Student: The target is the Actinomycetota UPF0102 protein CZ674_05215, or possibly one domain of it: MKDRAQTGRIGEDLAAEHLERQGYQIIDRNWRCSLGELDIVAFAGGLTVAVEVKTRRSARFGPPLEAITEEKLARLRLLAVEWMRAHDRRGRIRLDAIGIELKPEGRARIQHVEAMS

The starting nanobody, numbered sequentially along its chain, is: EVQLVESGGGLVQAGESLRLSCAASGSTFGISLMGWYRQPPGKQREGVAAITAEGWAAYAESVKGRFAISKANAKNTVYLQMNSLRPEDTAVYYCKVRKEGRPYWGQGTQVTVSS

Predicted complex (target, then binder):
Amino acid sequence: MKDRAQTGRIGEDLAAEHLERQGYQIIDRNWRCSLGELDIVAFAGGLTVAVEVKTRRSARFGPPLEAITEEKLARLRLLAVEWMRAHDRRGRIRLDAIGIELKPEGRARIQHVEAMS
Amino acid sequence: EVQLVESGGGLVQAGESLRLSCAASGSTFGISLMGWYRQPPGKQREGVAAITAEGWAAYAESVKGRFAISKANAKNTVYLQMNSLRPEDTAVYYCKVRKEGRPYWGQGTQVTVSS
Repeated sequence: MKDRAQTGRIGEDLAAEHLERQGYQIIDRNWRCSLGELDIVAFAGGLTVAVEVKTRRSARFGPPLEAITEEKLARLRLLAVEWMRAHDRRGRIRLDAIGIELKPEGRARIQHVEAMS
Repeated sequence: EVQLVESGGGLVQAGESLRLSCAASGSTFGISLMGWYRQPPGKQREGVAAITAEGWAAYAESVKGRFAISKANAKNTVYLQMNSLRPEDTAVYYCKVRKEGRPYWGQGTQVTVSS
């Protein structure tokens, strides 16, 4: 049985692998606090990056992945600040998004948007 | 606890093909992803391709259309079919698995592509 939890786990694993292939160091996953959850936190070149992962099983010609709303972006920014405080970290933080489309032919299409804020 | 055995490397001429394989054995429970990295001479290790346990594959841009990753479900074995090889594909190729969130690495197999 396929479900949203399995699809989400597949997407997060592919996103983490993509980040590692690009030279990022994964430092946290699925971090939760009272404000919500961060999917992935990574480090690259002196920069802490909070990464939101969106995953969809898609038809060959299905609709595009949804853009992150302004409301969600504002929440992600607050979560990223709280993560830094909780881990006694200082420095710059960047918000990224990774979209994962799981295609019928078994190929994962990965779209990484850096600095979406 | 998990053991990875790579094979299929060697010396070939540009334009030829090779197929690498990597078999995972021992404690293989919880493997969610298998893949390939490579380390060219004098350069940092870089990712090549990965496939999830469910069969979803992703590739580095430099190898798309030339390389194909696949797996044999019953054998915990991943393959990398490398076509249209170029001298810049010369590297030590490492098998990687992700098991229960942690990466595990093979010892590597040399691929040399001469012009």

How does it sit?

Tutor: All structures and outcomes here are computed, with no experimental confirmation. The nanobody lies against a target helix. Its K96 and R98, in CDR3, form salt bridges with target E17 and E20, while framework Y37 hydrogen-bonds to target E17. In CDR2, W56 rests against target I10, L102, K103 and G106, and A57 makes backbone hydrogen bonds with the target strand at G106 and A108.

Student: What does A57→L, in CDR2, do to predicted binding?

Tutor: It weakens it greatly. Alanine pairs with target G106 and A108 through its backbone, but the leucine candidate has no reliable placement. Leucine offers the same backbone groups, so the contacts don't explain the loss.

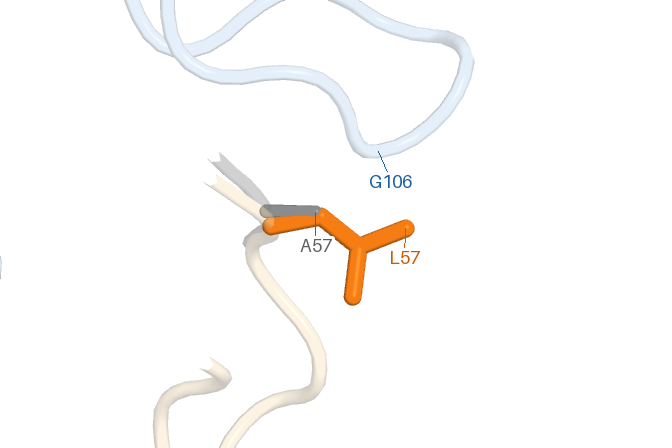
A57→L near target G106, with the old side chain gray, the new one orange and the target blue. Throughout, dashed lines are the polar contacts of just the one model drawn; a bond that most other predictions lack is treated as absent in the text.

Student: Is the A58→M candidate, also in CDR2, predicted to bind less well than the start?

Tutor: No, it is predicted to bind better, and becomes the running best. Alanine only grazes target L14, R21, A108 and I110. Methionine settles against target L14, E17, H18, R21 and I110, so its long, flexible, nonpolar side chain probably fills space between helix and strand.

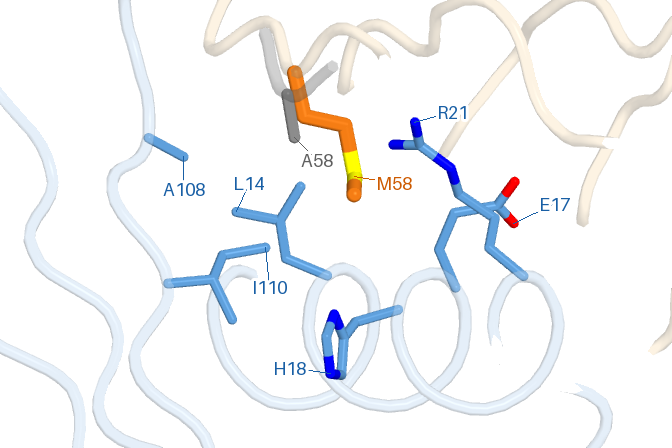
A58→M among target L14, E17, H18, R21, A108 and I110.

Student: Are S32→R in CDR1, G55→D and A57→I together expected to increase affinity?

Tutor: No, a large decrease is expected. R32 turns serine's hydrogen bond with target D13 into a salt bridge, D55 still only skims target G106, and I57 keeps the backbone pairing. However, binder E54 loses the salt bridge it has with target R9 in the running best, and R98 loses its bridge to target E17. No single swap can be blamed.

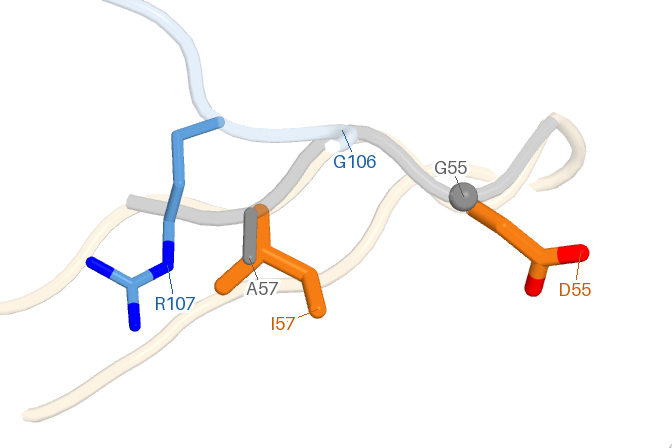
A57→I and G55→D near target G106 and R107.

Student: Could K99→R, in CDR3, give a tighter modelled hold?

Tutor: No, the modelled hold stays similar, so K99 remains. Neither side chain makes lasting contact with the target, and the charge is unchanged.

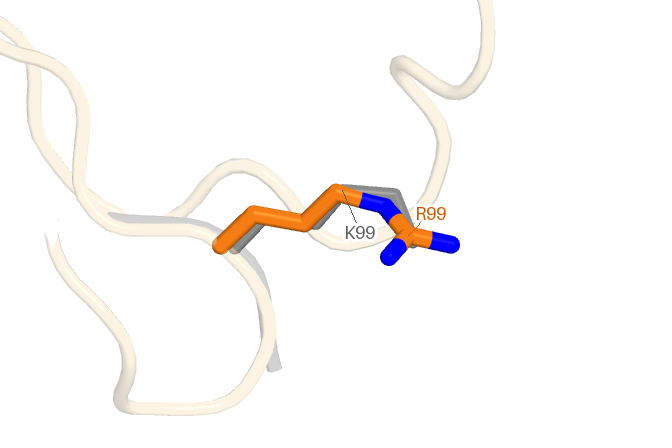
K99→R, with no target residue near enough to draw.

Student: Is the CDR2 combination of T52→L, E54→Y and A57→F a predicted upgrade or downgrade?

Tutor: A large downgrade, with no dependable binding position. In the running best, T52 touches target L14, E54 bridges to target R9, and A57 pairs with the strand. Losing the acid or adding so much bulk might be responsible.

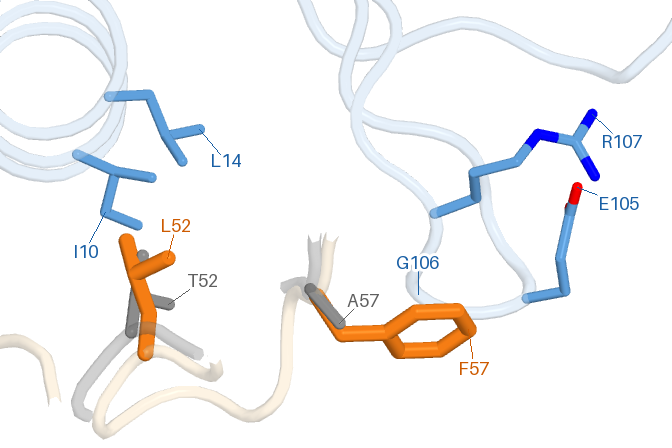
A57→F and T52→L near target I10, L14, E105, G106 and R107.

Student: True or false: L33→N, T52→P and Y59→K strengthen predicted binding.

Tutor: False; predicted binding gets much weaker, and the docking becomes uncertain. Binder L33 and T52 normally lean on target E17 and L14, while Y59 just brushes target R21. Asparagine gives up a nonpolar surface and proline may distort CDR2, but their effects can't be separated.

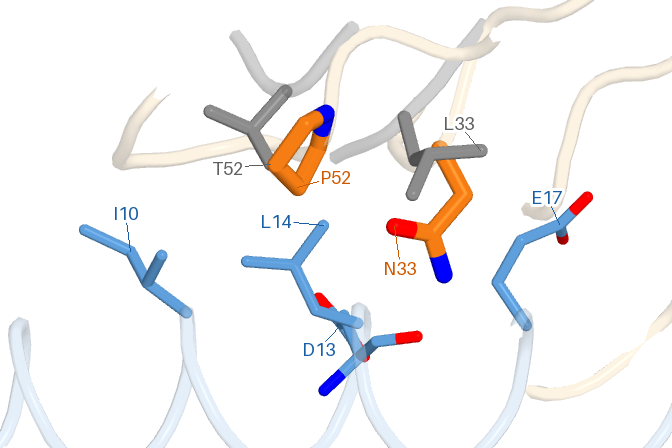
L33→N and T52→P, overlaid on the earlier pose, near target I10, D13, L14 and E17.

Student: What do L33→Y, W56→S and K96→Y do to binding in the prediction?

Tutor: They weaken it sharply, leaving no trustworthy pose. Serine removes the ring covering target I10, L102 and G106, and Y96 cannot replace lysine's salt bridges to target E17 and E20. Y33 also adds bulk where leucine meets target E17. Any of these could contribute.

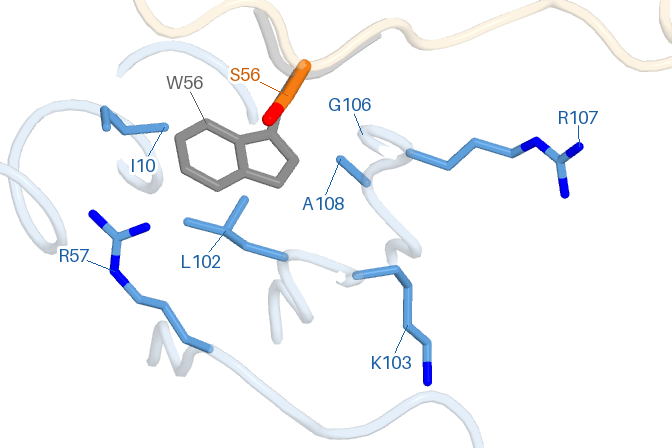
W56→S, overlaid on the earlier pose, near target I10, R57, L102 and G106.

Student: Is K96→N alone predicted to bind less well than the running best?

Tutor: Yes, far less well, and the complex cannot be placed with confidence. Asparagine is short and neutral, whereas lysine reaches target E17 and E20 with a positive charge. Those salt bridges appear to anchor the interface.

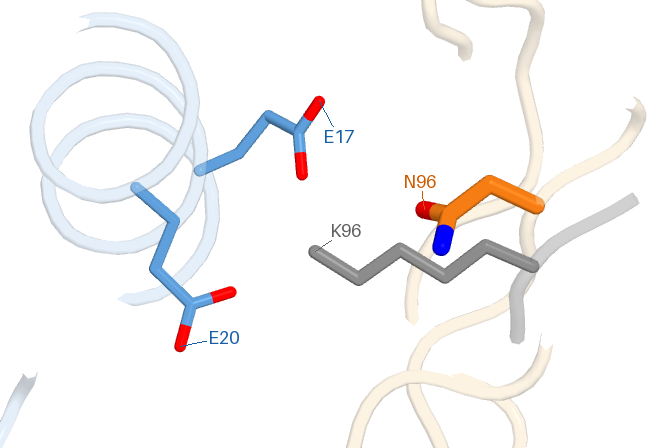
K96→N near target E17 and E20.

Student: Is R98→K, in CDR3, expected to increase affinity?

Tutor: No real change is expected, so R98 stays. Lysine keeps the salt bridges to target E17 and E20 and avoids arginine's close approach to the positive target R29. Other contacts come and go: binder W36 gains a backbone hydrogen bond to target R21, while S32 loses its bond to target D13. Either basic residue seems to serve.

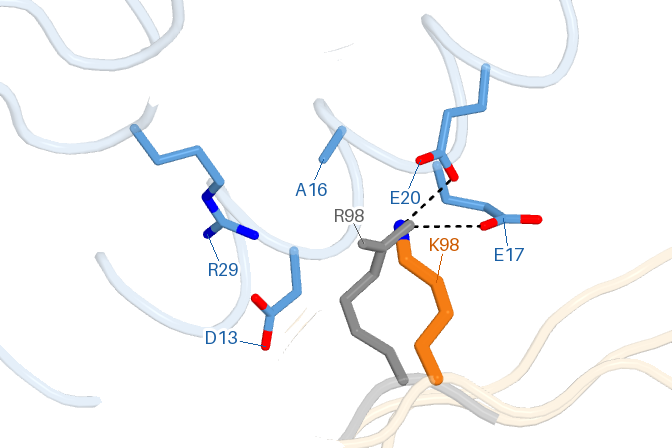
R98→K near target D13, A16, E17, E20 and R29.

Student: Could S32→N, E54→F and M58→L tighten the predicted hold?

Tutor: No, the predicted hold is much looser. N32 preserves the hydrogen bond to target D13. F54 touches target Q6 and I10 but forfeits the salt bridge with R9, and L58 keeps target R21 and I110 while losing L14, E17 and H18. The losses at binder 54 and 58 are both plausible causes.

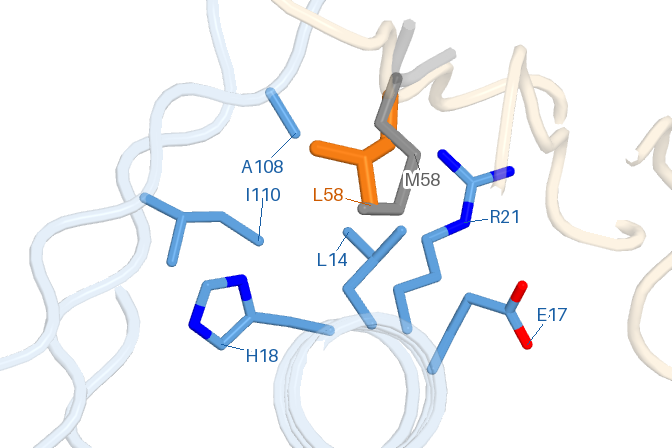
M58→L among target L14, E17, H18, R21, A108 and I110.

Student: Is G55→D by itself an upgrade or a downgrade for modelled binding?

Tutor: A downgrade. Both residues have only glancing contact with target G106, so the contacts don't account for it. Glycine may allow a CDR2 backbone shape that suits aspartate less well.

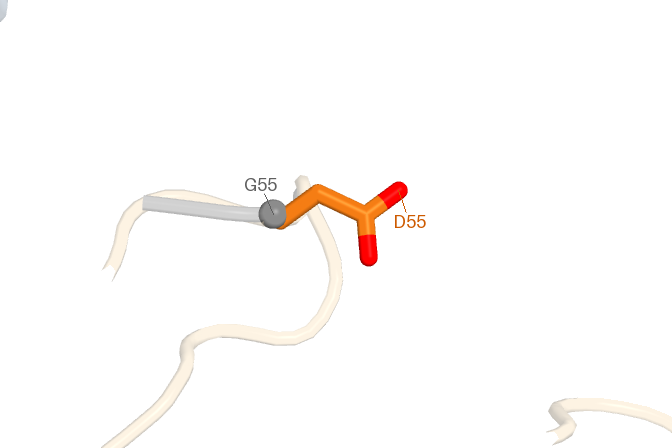
G55→D, with no target residue within drawing range.

Student: True or false: E54→D strengthens computed binding.

Tutor: False; computed binding gets weaker. Aspartate still touches target I10 and gains a hydrogen bond to Q6, but the salt bridge to target R9 disappears. The charge is the same, so glutamate's extra reach probably matters.

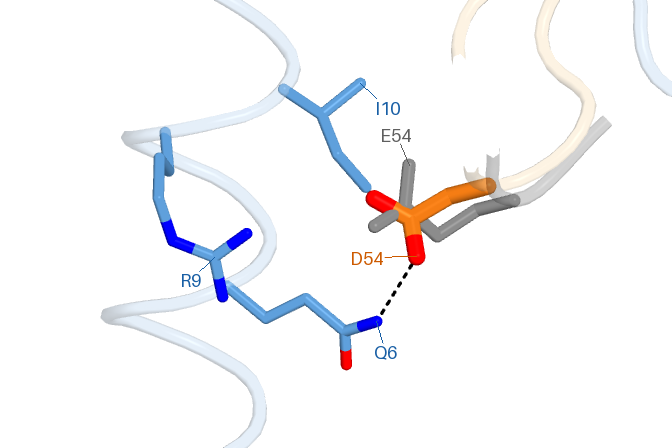
E54→D near target Q6, R9 and I10.

Student: What do F29→S and S32→R in CDR1, with W56→F, do to predicted binding?

Tutor: They strengthen it, and this candidate becomes the running best, with M58 retained. Binder position 29 stays clear of the target. F56 covers target I10, L102 and G106 as tryptophan does. R32 lies along target R9 and forms a salt bridge with D13, which may outweigh its closeness to the positive R9 and R29 and the loss of binder R98's bridge to target E17. R32 also appears in an earlier, weaker candidate, so the credit belongs to the set.

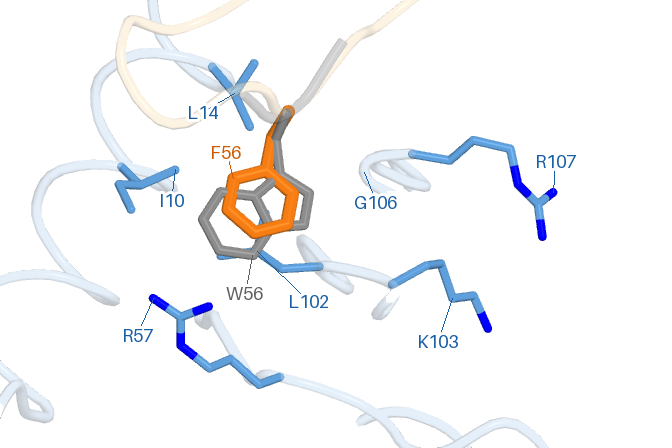
W56→F near target I10, L14, R57, L102 and G106.

Student: Is the candidate with G55→S, F56→L and R98→L predicted to bind less well than the new running best?

Tutor: Yes, much less well, with no convincing pose. It gives up the glycine beside target G106, the ring against target I10 and L102, and the charge paired with target E20. Which loss matters most is unresolved.

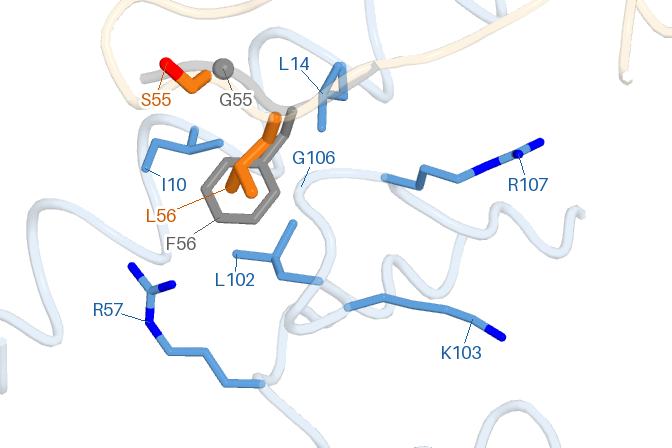
F56→L and G55→S near target I10, L14, R57, L102 and G106.

Student: Are G35→D in CDR1, E54→R and A57→L expected to increase affinity?

Tutor: No, a steep decrease is expected, and the placement is unreliable. D35 adds an acid where glycine grazes target R21, and R54 could repel target R9, glutamate's partner. A57→L, at the strand pairing, is already unfavorable alone, so this says little about the other swaps.

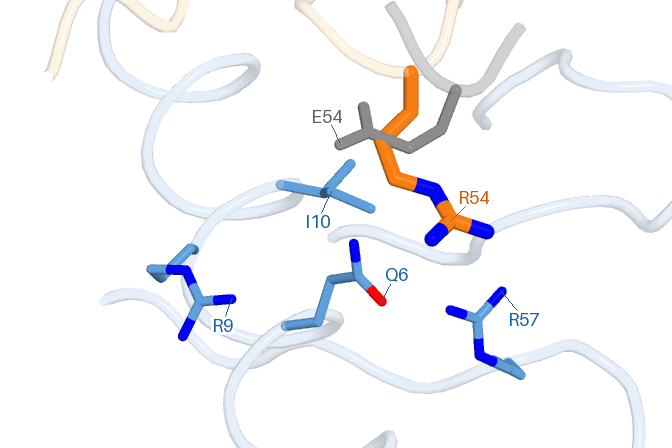
E54→R near target Q6, R9, I10 and R57.

Student: Could R32→K, G35→N and M58→V give a tighter hold in the prediction?

Tutor: No, a far looser one. K32 hardly reaches target D13, losing arginine's salt bridge. N35 gains contact with target E17, but the short V58 touches target A108 and I110 while abandoning L14, E17 and H18. Binder A49 also loses a backbone hydrogen bond to target R21. Weaker contact with the helix is a likely shared cause.

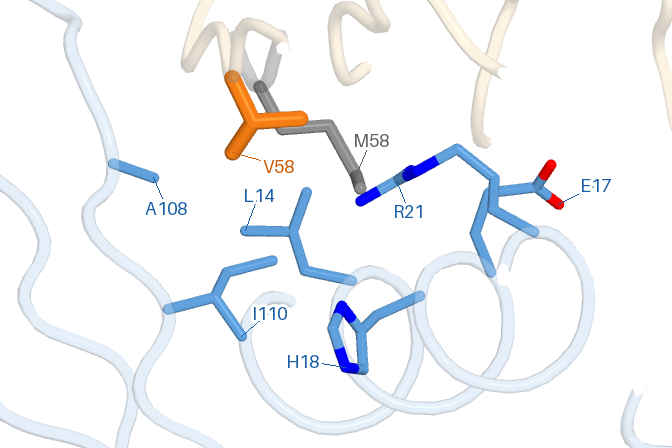
M58→V among target L14, E17, H18, R21, A108 and I110.

Student: Is A53→S and A57→Y in CDR2, with P103→R in CDR3, a predicted upgrade or downgrade?

Tutor: An upgrade, and all of these carry into the running best. Binder 53 stays off the target. Y57 keeps the backbone pairing and adds side-chain contact with target G106 and R107, so size alone cannot explain leucine's poor showing there. R103 forms a salt bridge with target E20, which proline doesn't touch. Either new contact could help, though neither is isolated.

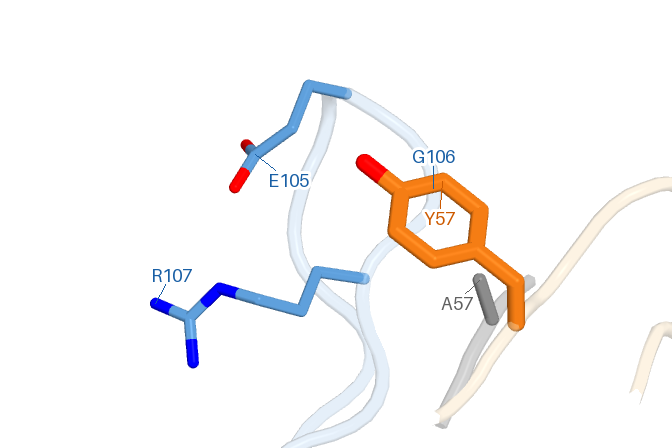
A57→Y near target E105, G106 and R107.

Student: True or false: F56→L, Y57→Q and R103→H strengthen predicted binding.

Tutor: False; predicted binding gets far weaker, and no pose is well supported. The swaps remove the ring against target I10, R57, L102 and G106, and the ring against target G106 and R107. Histidine, mostly neutral, is also a poor substitute in the salt bridge to target E20. These losses may add up.

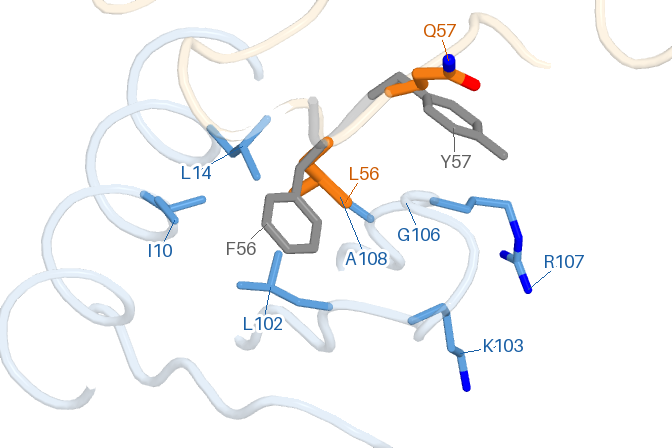
F56→L and Y57→Q, overlaid on the earlier pose, near target I10, L102, G106, R107 and A108.

Student: Which design is best overall?

Tutor: The one carrying F29→S, S32→R, A53→S, W56→F, A57→Y, A58→M and P103→R. It is predicted to bind far better than the start, with a confidently modelled interface: EVQLVESGGGLVQAGESLRLSCAASGSTSGIRLMGWYRQPPGKQREGVAAITSEGFYMYAESVKGRFAISKANAKNTVYLQMNSLRPEDTAVYYCKVRKEGRRYWGQGTQVTVSS

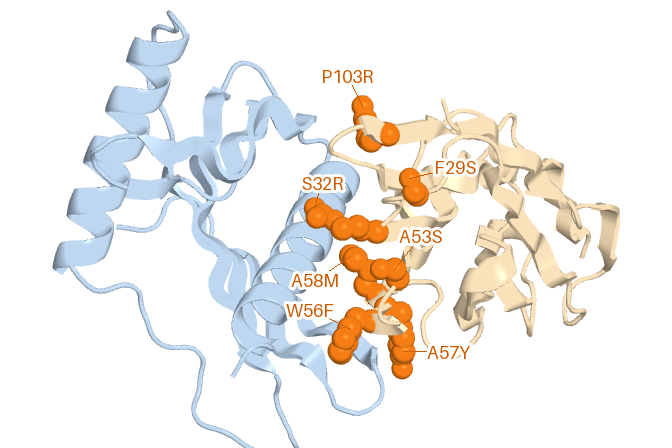
The final complex, with the target pale blue, the binder pale orange and the side chains that differ from the start as orange spheres.

Student: What does this target want from a binder?

Tutor: The predictions favor positive side chains facing the target's acidic helix: lysine at binder 96 for E17 and E20, and arginine or lysine at 98. The best design adds arginines at 32, for target D13, and 103, for target E20, though each arrives with other swaps. It also retains L33, Y37 and A50 against target E17, and T52 against target L14.

In CDR2, they favor methionine at 58 between helix and strand, an aromatic ring at 56 over target I10 and L102, and backbone pairing from 57, where tyrosine also meets target R107. Glutamate at 54 and glycine at 55 both do better than aspartate, although the final pose shows E54 against target I10 without the R9 salt bridge.

The single swaps argue against those aspartates, asparagine at 96 and leucine at 57. The combined swaps suggest, less firmly, avoiding shorter, branched residues at 58, losing the ring at 56, or removing the charge at 98.